Target, Knr4/Smi1-like domain-containing protein (possibly a single domain of it): MNKNKLINLINENKEPDDFTGGVDERQINLVQDTLNLKLPESYKWFLSNYGSGGLFGVDILGIAKSNIATVIIETESYRNLGINDNLVVIEDIDEYAYCLDTSKMASNECPVIAWDKQTGLDDYNTAENFYEFLYQRLQDAKEAWEEDF

Starting antibody Fv, with its heavy chain (HC) and light chain (LC) each numbered sequentially: VH: DVQLQESGPSLVKPSQTLSLTCSVTGDSVTGFFWSWIRKFPGNRLEYMGYVRYDGSTGYNPSLKSRISITRDTSKNQYYLDLNSVTTEDTATYYCANTRRYYWGQGTLVTVSA VL: DIVLTQSPATLSVTPGNSVSLSCRASQSIYFYLHWYQQKSHESPRLLIKYIFLQNSGIPSRFRGRGRGTRFRLSINSVETEDFGMYFCQQLYTPLLTFGGGTKLEIK

Structure prediction before any mutation:
């Protein structure tokens, strides 16, 4: 389980305003109800503790205390472009959209996939769950950040 | 493709219970919000209520004592029961998933003696 | 309970002209506001999601704007197929509500 490693990595590196701030169960339910799907416990943990944001240039979509929900807007935008209704867009980068694949939920967790913007392919698992995804994403970004510094 | 189809009586007598069925194909009633909406002769829409993916329900307060929404996951159907109808319940009834934007074609129910 | 008030109740327009429809919420619903069209004998058709996001296949002449409690739907250069009823709908709460509707009719 990468959760404890992830918490340590975030706590050791976060600055004010890196994250919008944790939200309550009502706001998490608002995301689930609006997108009409269940979220994995790891991503709900992230919303509850951090809301949205990230480190080292990584920017995880979520919901803020103000009810601004980047995860809703981006997911609904990609649904217009044909992404499967069970995918939740959690990070939008140049070539890919990283998504939770809620169609493969098991034990309250689901894989993270890379949705290819050029081809529309959605069959590449980049992580087995959100904890693993975010930990690896932040570690890779931290290494690149430190090389530039 | 997801399809929703309403079925049930087109004529109901006052004081009786209006019972409608929504049959869903192409998706599962376990995974979504499933709703009933009605359109009155004056073209006003009323959201009647929902059954959620976790089985919980919510009802329009104006209908709360009369309405029941249930589902049968083995048949992939969900249902509307509206008790003690009056002529003011005459409307076109839609089943819908308003979060995924699927609508049935609607069924006119007339409440008349 | 969130009340949506639409105005005007009826809007008469000559095809080719542009119109704007109003929706006001009784409390802030942030960006959780959709616009629907309903023509006679048809099911409601989703036009605009979340104030401004056009649904798939909707012509660009339909545009939304607003925030918080005040919202508008604009139809640029109205076409004959655009006549019918228009509803705003909030989804900030699990119990959805619809506005009273605006009827768009030929002048």
């Amino acid at each position: 389980m990468n959760k404890n490693k992830l918490i340590n990595l975030i706590n050791e590196n976060k600055e004010p305003d890196d994250f919008t701030g944790g939200v309550d169960e009502r706001q998490i339910n608002l995301v689930q109800d609006t997108l009409n799907l269940k979220l994995p416990e790891s991503y709900k943990w992230f919303l509850s503790n951090y809301g949205s944001g990230g480190l080292f240039g990584v920017d995880i979509l979520g919901i803020a205390k103000s009810n601004i929900a980047t995860v809703i807007i981006e997911t609904e935008s990609y649904r217009n472009l044909g992404i499967n209704d069970n995918l939740v867009v959690i990070e939008d980068i140049d070539e890919y959209a990283y998504c939770l694949d809620t169609s493969k939920m098991a034990s309250n967790e689901c894989p993270v996939i890379a949705w290819d913007k050029q081809t529309g392919l959605d069959d590449y698992n980049t992580a087995e769950n959100f904890y693993e995804f975010l930990y690896q994403r932040l570690q890779d970004a931290k290494e690149a950040w430190e090389e530039d510094f | 493709d997801v399809q929703l189809q309403e079925s049930g009586p087109s004529l109901v007598k006052p004081s009786q219970t209006l019972s409608l069925t929504c049959s869903v194909t192409g998706d599962s009633v376990t995974g979504f919000f499933w709703s009933w909406i009605r359109k009155f002769p004056g073209n006003r829409l009323e959201y009647m209520g929902y059954v959620r993916y976790d089985g919980s329900t919510g009802y329009n307060p104006s209908l709360k004592s009369r309405i029941s929404i249930t589902r049968d996951t083995s048949k992939n159907q969900y249902y509307l029961d509206l008790n003690s109808v009056t002529t003011e319940d005459t409307a076109t009834y839609y089943c819908a998933n308003t979060r995924r934007y699927y609508w049935g074609q609607g069924t006119l129910v007339t409440v008349s003696a | 309970d969130i009340v949506l008030t639409q105005s005007p109740a009826t809007l008469s327009v000559t095809p080719g002209n542009s119109v704007s429809l109003s929706c006001r919420a009784s409390q802030s619903i942030y960006f959780y506001l959709h616009w629907y069209q309903q023509k006679s004998h048809e099911s409601p058709r989703l036009l605009i999601k979340y104030i401004f996001l056009q649904n798939s296949g909707i012509p660009s002449r339909f545009r939304g704007r607003g925030r918080g409690t005040r919202f508008r739907l604009s139809i640029n250069s109205v076409e004959t197929e655009d006549f019918g009823m228009y509803f705003c709908q909030q989804l900030y709460t699990p119990l959805l509500t619809f506005g009273g509707g605006t009827k768009l009719e030929i002048k």

Every structure and binding outcome here comes from prediction, and nothing has been measured.

## Variant 1: HC Y53L

Carrying HC Y53L, the binder is predicted to bind better than the starting design. In CDR-H2, HC Tyr53 rests against target Lys38, whereas the smaller leucine makes no lasting contact with the target. The contacts do not explain the gain, though they suggest that the ring's contact with Lys38 is dispensable. This variant becomes the current lead.

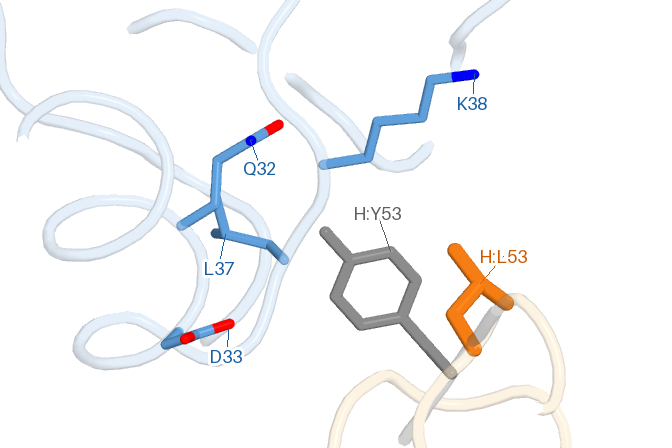
HC Y53L beside target Gln32, Asp33, Leu37 and Lys38, with the old side chain in gray, the new one in orange and target residues in blue. The close-ups each come from a single predicted structure, whose polar contacts are dashed; the description keeps to bonds found in a majority of the models.

## Variant 2: HC F32I and LC N55K

With HC F32I and LC N55K together, predicted affinity falls far below that of the current lead. HC Phe32, in CDR-H1, lies against target Gln32, Asn36 and Leu37. Isoleucine keeps the Asn36 and Leu37 contacts and forms a backbone hydrogen bond to Asn36, but no longer reaches Gln32. LC position 55, in CDR-L2, only grazes target Asn80 as either asparagine or lysine. Elsewhere, LC Tyr32 picks up a contact with target Thr34.

Losing the broad aromatic surface is a plausible cause, but the added lysine cannot be ruled out. Neither change is kept.

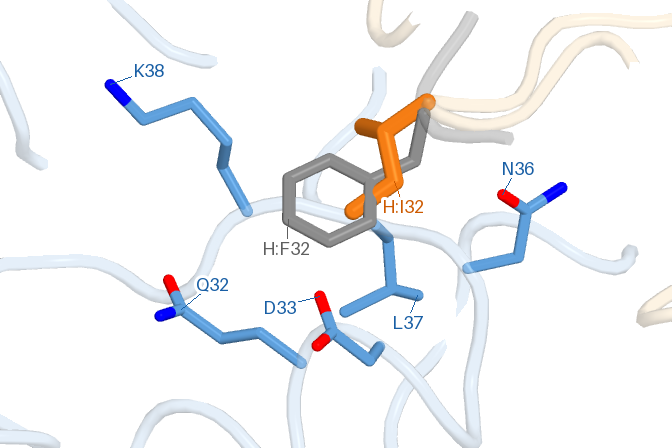
HC F32I with target Gln32, Asp33, Asn36, Leu37 and Lys38.

## Variant 3: HC F33R

The HC F33R variant is modelled as a far looser binder than the current lead. HC Phe33, also in CDR-H1, presses against target Asp33 while its backbone hydrogen-bonds to target Asn36. With arginine, the prediction finds no reliable way to place the binder, so there are no new contacts to compare.

Arginine might seem a natural partner for an aspartate, but HC Arg52 already pairs with Asp33. A further positive charge in place of a nonpolar ring may crowd the site. The lead keeps Phe33.

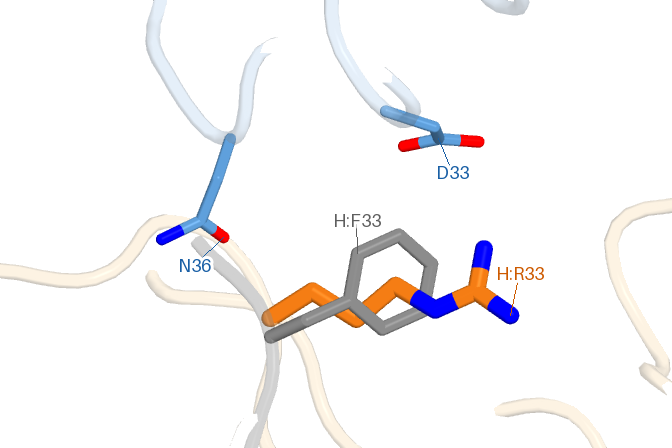
HC F33R with target Asp33 and Asn36.

## Variant 4: HC R52A

Carrying HC R52A, the binder is expected to bind worse than the current lead. HC Arg52 extends from CDR-H2 to form a salt bridge with target Asp33, on a helix. Alanine is short and uncharged, and it has no consistent contact with the target. The loss of that charge pair is the likely cause, and the lead keeps Arg52.

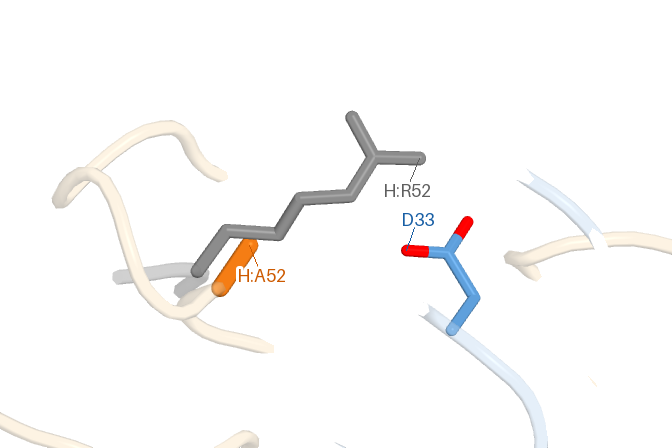
HC R52A with target Asp33.

## Variant 5: HC Y101W and LC Y30L

With HC Y101W and LC Y30L, predicted affinity drops below that of the current lead. HC Tyr101, in CDR-H3, hydrogen-bonds to target Glu76. Tryptophan lacks the hydroxyl and simply leans on that residue. In CDR-L1, leucine at LC position 30 touches target Asn67, as the tyrosine does.

Nearby contacts shift too. LC Tyr32 loses its hydrogen bond to the target Asn67 backbone, LC Lys49 loses its bond to the Glu76 backbone, and LC Tyr50 leaves target Ile73, while LC Tyr92 gains target Arg26. Weaker hydrogen bonding around Glu76 could account for the result, but the two changes cannot be separated. Both are dropped.

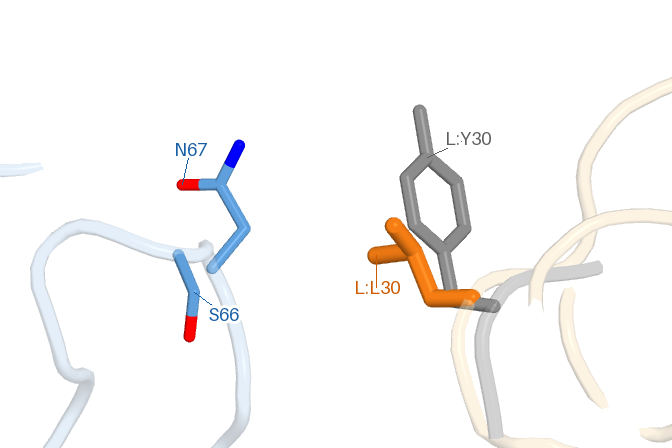
LC Y30L with target Ser66 and Asn67.

## Variant 6: HC F33L

The HC F33L variant is modelled as roughly on par with the current lead. Leucine reproduces both the phenylalanine's packing against target Asp33 and its backbone hydrogen bond to target Asn36. Taken with F33R, this suggests that the position suits a sizeable nonpolar side chain, which need not be aromatic. With no clear gain, Phe33 stays.

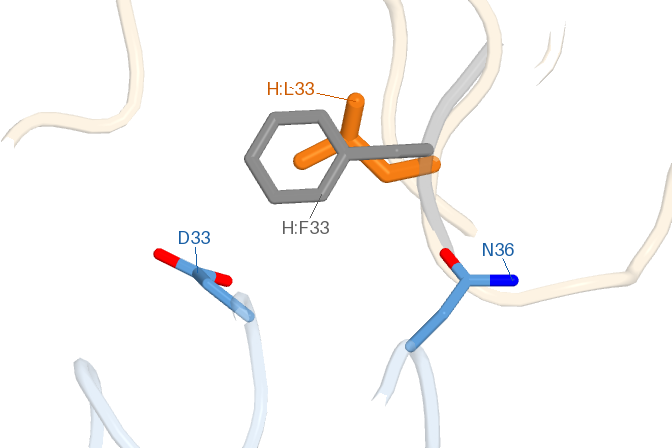
HC F33L with target Asp33 and Asn36.

## Variant 7: LC K49L

Carrying LC K49L, the binder is predicted to bind worse than the current lead. Although it is a framework residue, LC Lys49 is closely involved in the interface. It lies along target Glu76, forms a salt bridge with it, and hydrogen-bonds to both the Glu76 backbone and target Asn80. Leucine only brushes these residues, and LC Leu53 also loses contact with target Ser77.

This polar stretch of helix appears to need the lysine's reach and charged amino group, which leucine cannot supply. Lys49 stays.

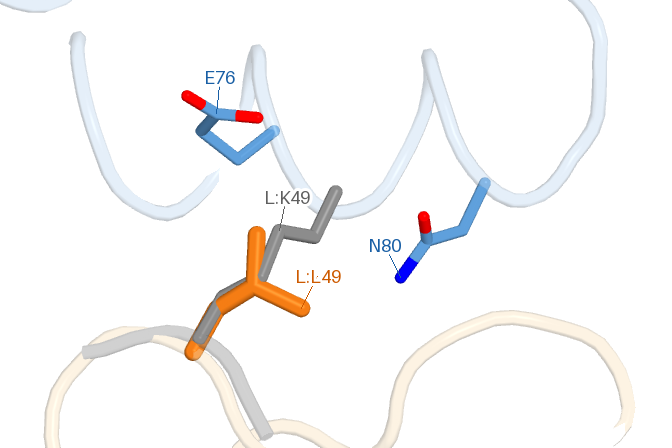
LC K49L with target Glu76 and Asn80.

## Variant 8: LC Y50R

With LC Y50R, predicted affinity is far lower than that of the current lead. LC Tyr50, in CDR-L2, sits against target Thr34, Ile72, Ile73 and Glu76, spanning two helices, and hydrogen-bonds to Glu76. The arginine variant yields no dependable model of the complex.

A flexible, charged side chain is probably a poor substitute for a flat ring against the isoleucines, and LC Lys49 already supplies a positive charge to Glu76. The change is dropped.

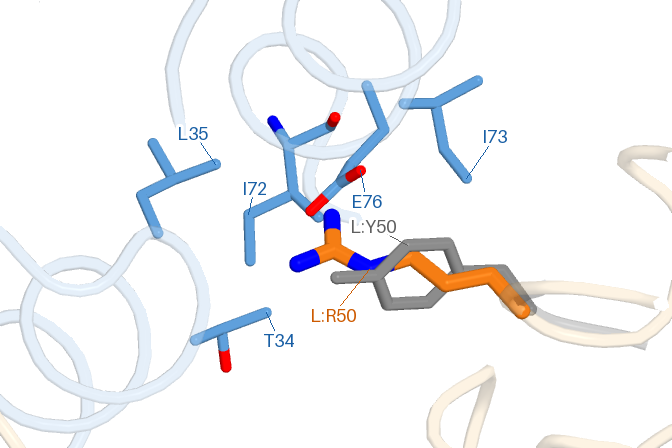
LC Y50R, laid onto the earlier design's pose, with target Thr34, Leu35, Ile72, Ile73 and Glu76.

## Variant 9: LC L91Y

The LC L91Y variant is modelled as much looser than the current lead. LC Leu91, in CDR-L3, makes only glancing contact with target Leu30 and Thr34, while tyrosine packs against Thr34. The contacts alone do not explain so large a loss. The bulkier ring may strain the surrounding loops, so added contact need not mean a better fit. Leu91 stays.

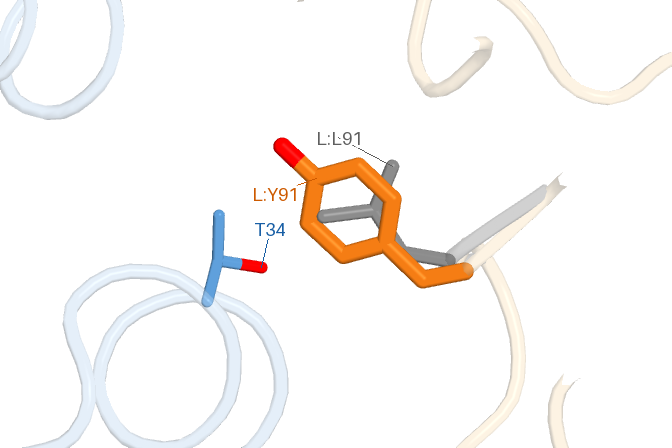
LC L91Y with target Thr34.

## Variant 10: LC S28D and LC Y50F

Carrying LC S28D and LC Y50F, the binder is predicted to bind better than the current lead. LC position 28, in CDR-L1, makes no stable target contact as serine or aspartate. LC Phe50 keeps the tyrosine's packing against target Thr34, Ile72, Ile73 and Glu76, giving up only the hydrogen bond to Glu76. LC Tyr92 also gains a contact with target Arg26.

Alongside Y50R, this suggests that the ring matters more than its hydroxyl. The gain could come from a less polar ring beside the isoleucines or from an indirect effect of the aspartate, as neither is tested alone. Both changes enter the lead.

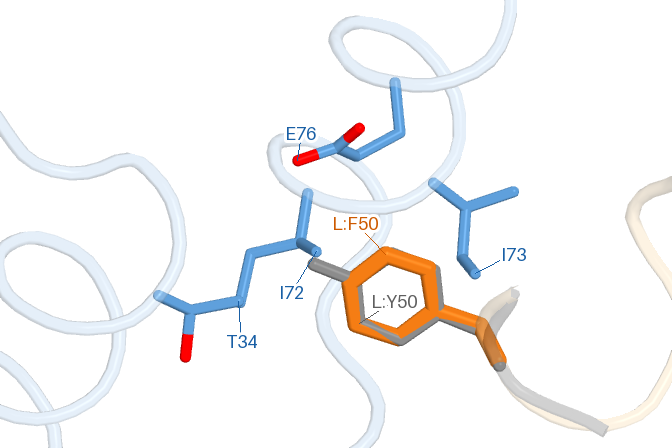
LC Y50F with target Thr34, Ile72, Ile73 and Glu76.

## Variant 11: HC G31N

With HC G31N, predicted affinity stays near that of the current lead. This CDR-H1 position just skims target Asn36 as either glycine or asparagine, so the added amide finds no firm partner. HC Phe32 loses contact with target Lys38, and LC Tyr92 with target Arg26, at little apparent cost. Gly31 stays.

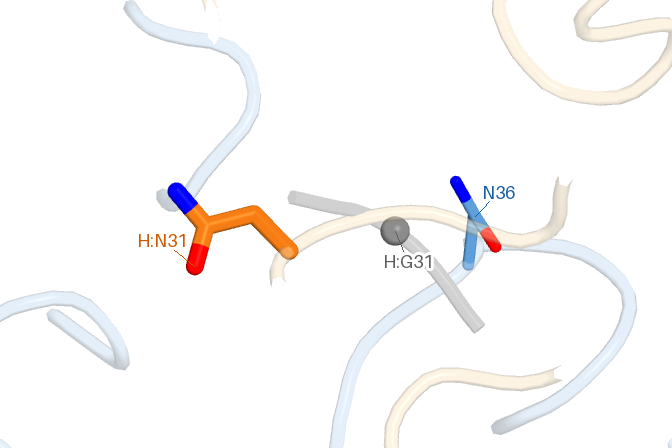
HC G31N with target Asn36.

## Variant 12: HC N97S and LC Y92T

The variant with HC N97S and LC Y92T is modelled as about level with the current lead. HC position 97, in CDR-H3, has only marginal contact with target Asn36 before and after. In CDR-L3, LC Tyr92 packs against target Arg26 and Leu30, hydrogen-bonds to target Asn67 and makes a backbone hydrogen bond to Arg26. Threonine retains only a light touch on Leu30.

Meanwhile, HC Arg99 gains a hydrogen bond to the target Asp33 backbone. Either the tyrosine contributes less than its contacts imply, or something else in the variant offsets its loss. Neither change is kept.

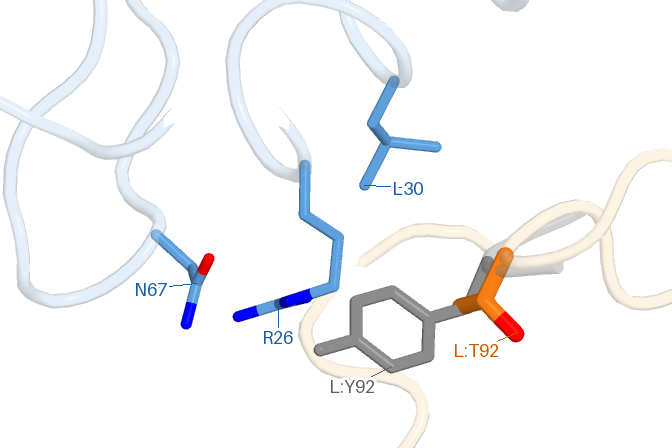
LC Y92T with target Arg26, Leu30 and Asn67.

## Variant 13: LC Y30I

Carrying LC Y30I, the binder is expected to bind better than the current lead. In this lead, LC Tyr30 rests on target Ser66 and Asn67. Isoleucine shifts the contact along that loop to Asn67 and Ile68. LC Phe31 now reaches Ile68 as well, and LC Tyr32 packs against target Thr34. In exchange, LC Tyr32 and Tyr92 lose their hydrogen bonds to Asn67, and LC Phe50 leaves target Ile73.

Nonpolar packing around Ile68 seems to outweigh those losses. Leucine in variant 5 shows no such contact, so shape may matter, although the accompanying HC change clouds the comparison. Ile30 joins the lead.

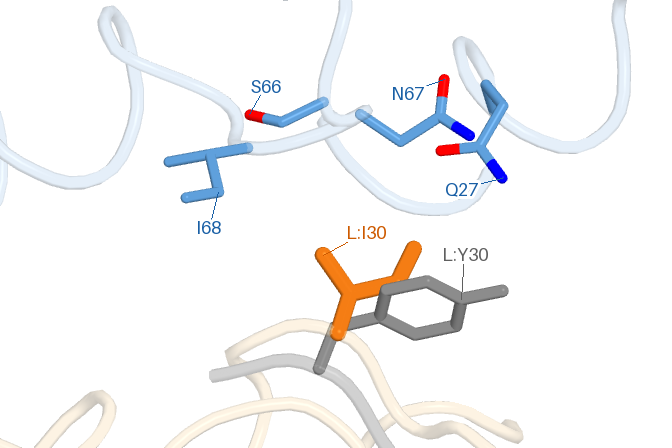
LC Y30I with target Gln27, Ser66, Asn67 and Ile68.

## Variant 14: LC Y32Q

With LC Y32Q, predicted affinity falls well short of the current lead's, a large loss. LC Tyr32, in CDR-L1, fits against target Leu30, Thr34 and Ile72, which glutamine scarcely reaches. Its neighbours slip too: LC Ile30 loses target Ile68, and LC Phe31 loses target Ala69 and Ile72. A hydrogen bond from HC Tyr102 to target Asp85 and the return of LC Phe50 to target Ile73 do not compensate.

The ring probably both covers this largely nonpolar patch and holds CDR-L1 in place, roles that a slimmer polar side chain fills poorly. Tyr32 stays.

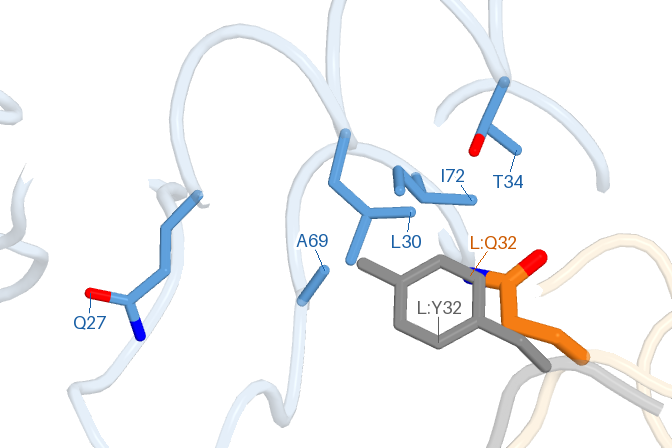
LC Y32Q with target Gln27, Leu30, Thr34, Ala69 and Ile72.

## Variant 15: HC R52K

The HC R52K variant is modelled as comparable to the current lead. Lysine preserves the salt bridge that arginine makes with target Asp33. Together with R52A, this points to a need for a long, positively charged side chain, with either kind serving. The lead keeps Arg52.

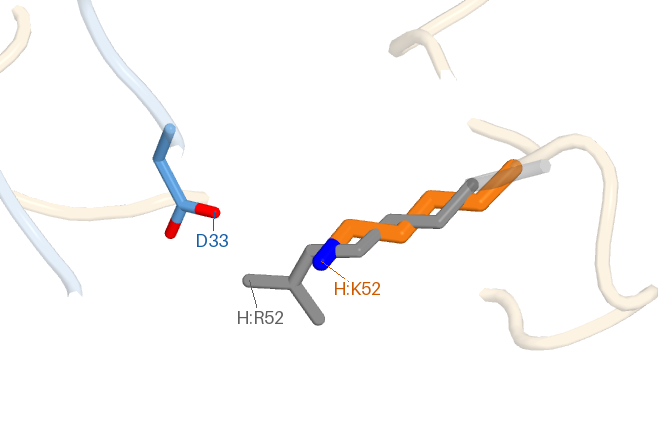
HC R52K with target Asp33.

## The final design

The best design overall is variant 13, which carries HC Y53L and LC S28D, Y30I and Y50F. It is predicted to bind far better than the starting design, and its interface is modelled with confidence.

Final sequence: VH: DVQLQESGPSLVKPSQTLSLTCSVTGDSVTGFFWSWIRKFPGNRLEYMGYVRLDGSTGYNPSLKSRISITRDTSKNQYYLDLNSVTTEDTATYYCANTRRYYWGQGTLVTVSA VL: DIVLTQSPATLSVTPGNSVSLSCRASQDIIFYLHWYQQKSHESPRLLIKFIFLQNSGIPSRFRGRGRGTRFRLSINSVETEDFGMYFCQQLYTPLLTFGGGTKLEIK

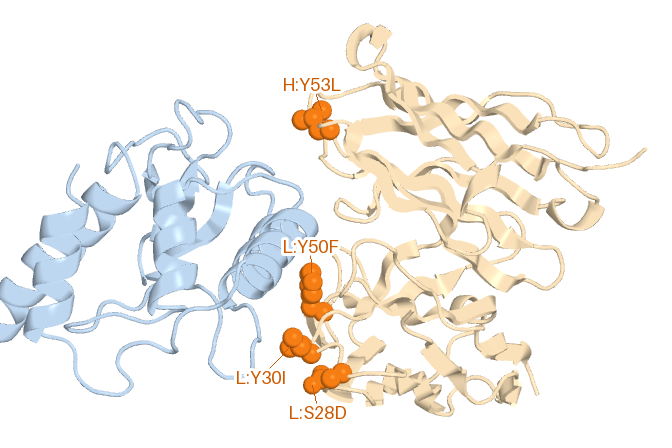
The whole final complex, with the target in pale blue, the binder in pale orange and side chains that differ from the start as orange spheres.

## What the target favors

The predictions favor nonpolar coverage of target Leu30, Thr34, Ile68, Ile72 and Ile73, supplied by the LC. That means aromatic rings at LC positions 32 and 50, and isoleucine over tyrosine at LC position 30. LC Phe31 and Phe52 also cover this surface, though neither is varied.

They also favor specific partners for the target's acidic residues: arginine or lysine at HC position 52 for Asp33, and lysine at LC position 49 for Glu76 and neighbouring Asn80. HC Tyr101 also hydrogen-bonds to Glu76, and HC Arg100 pairs with target Asp85, but neither is tested alone. Around target Asp33 and the Asn36 loop, HC position 33 accepts phenylalanine or leucine, and Phe32 is the safer choice beside it. Leucine is preferred to tyrosine at HC position 53, while HC positions 31 and 97 and LC position 92 appear more forgiving.

The predictions disfavor removing the salt bridges to Asp33 and Glu76, swapping LC Tyr32 for glutamine, or enlarging LC Leu91 to tyrosine. They also weigh heavily against arginine at HC position 33 or LC position 50, where a nearby acidic residue does not appear to make up for lost nonpolar packing.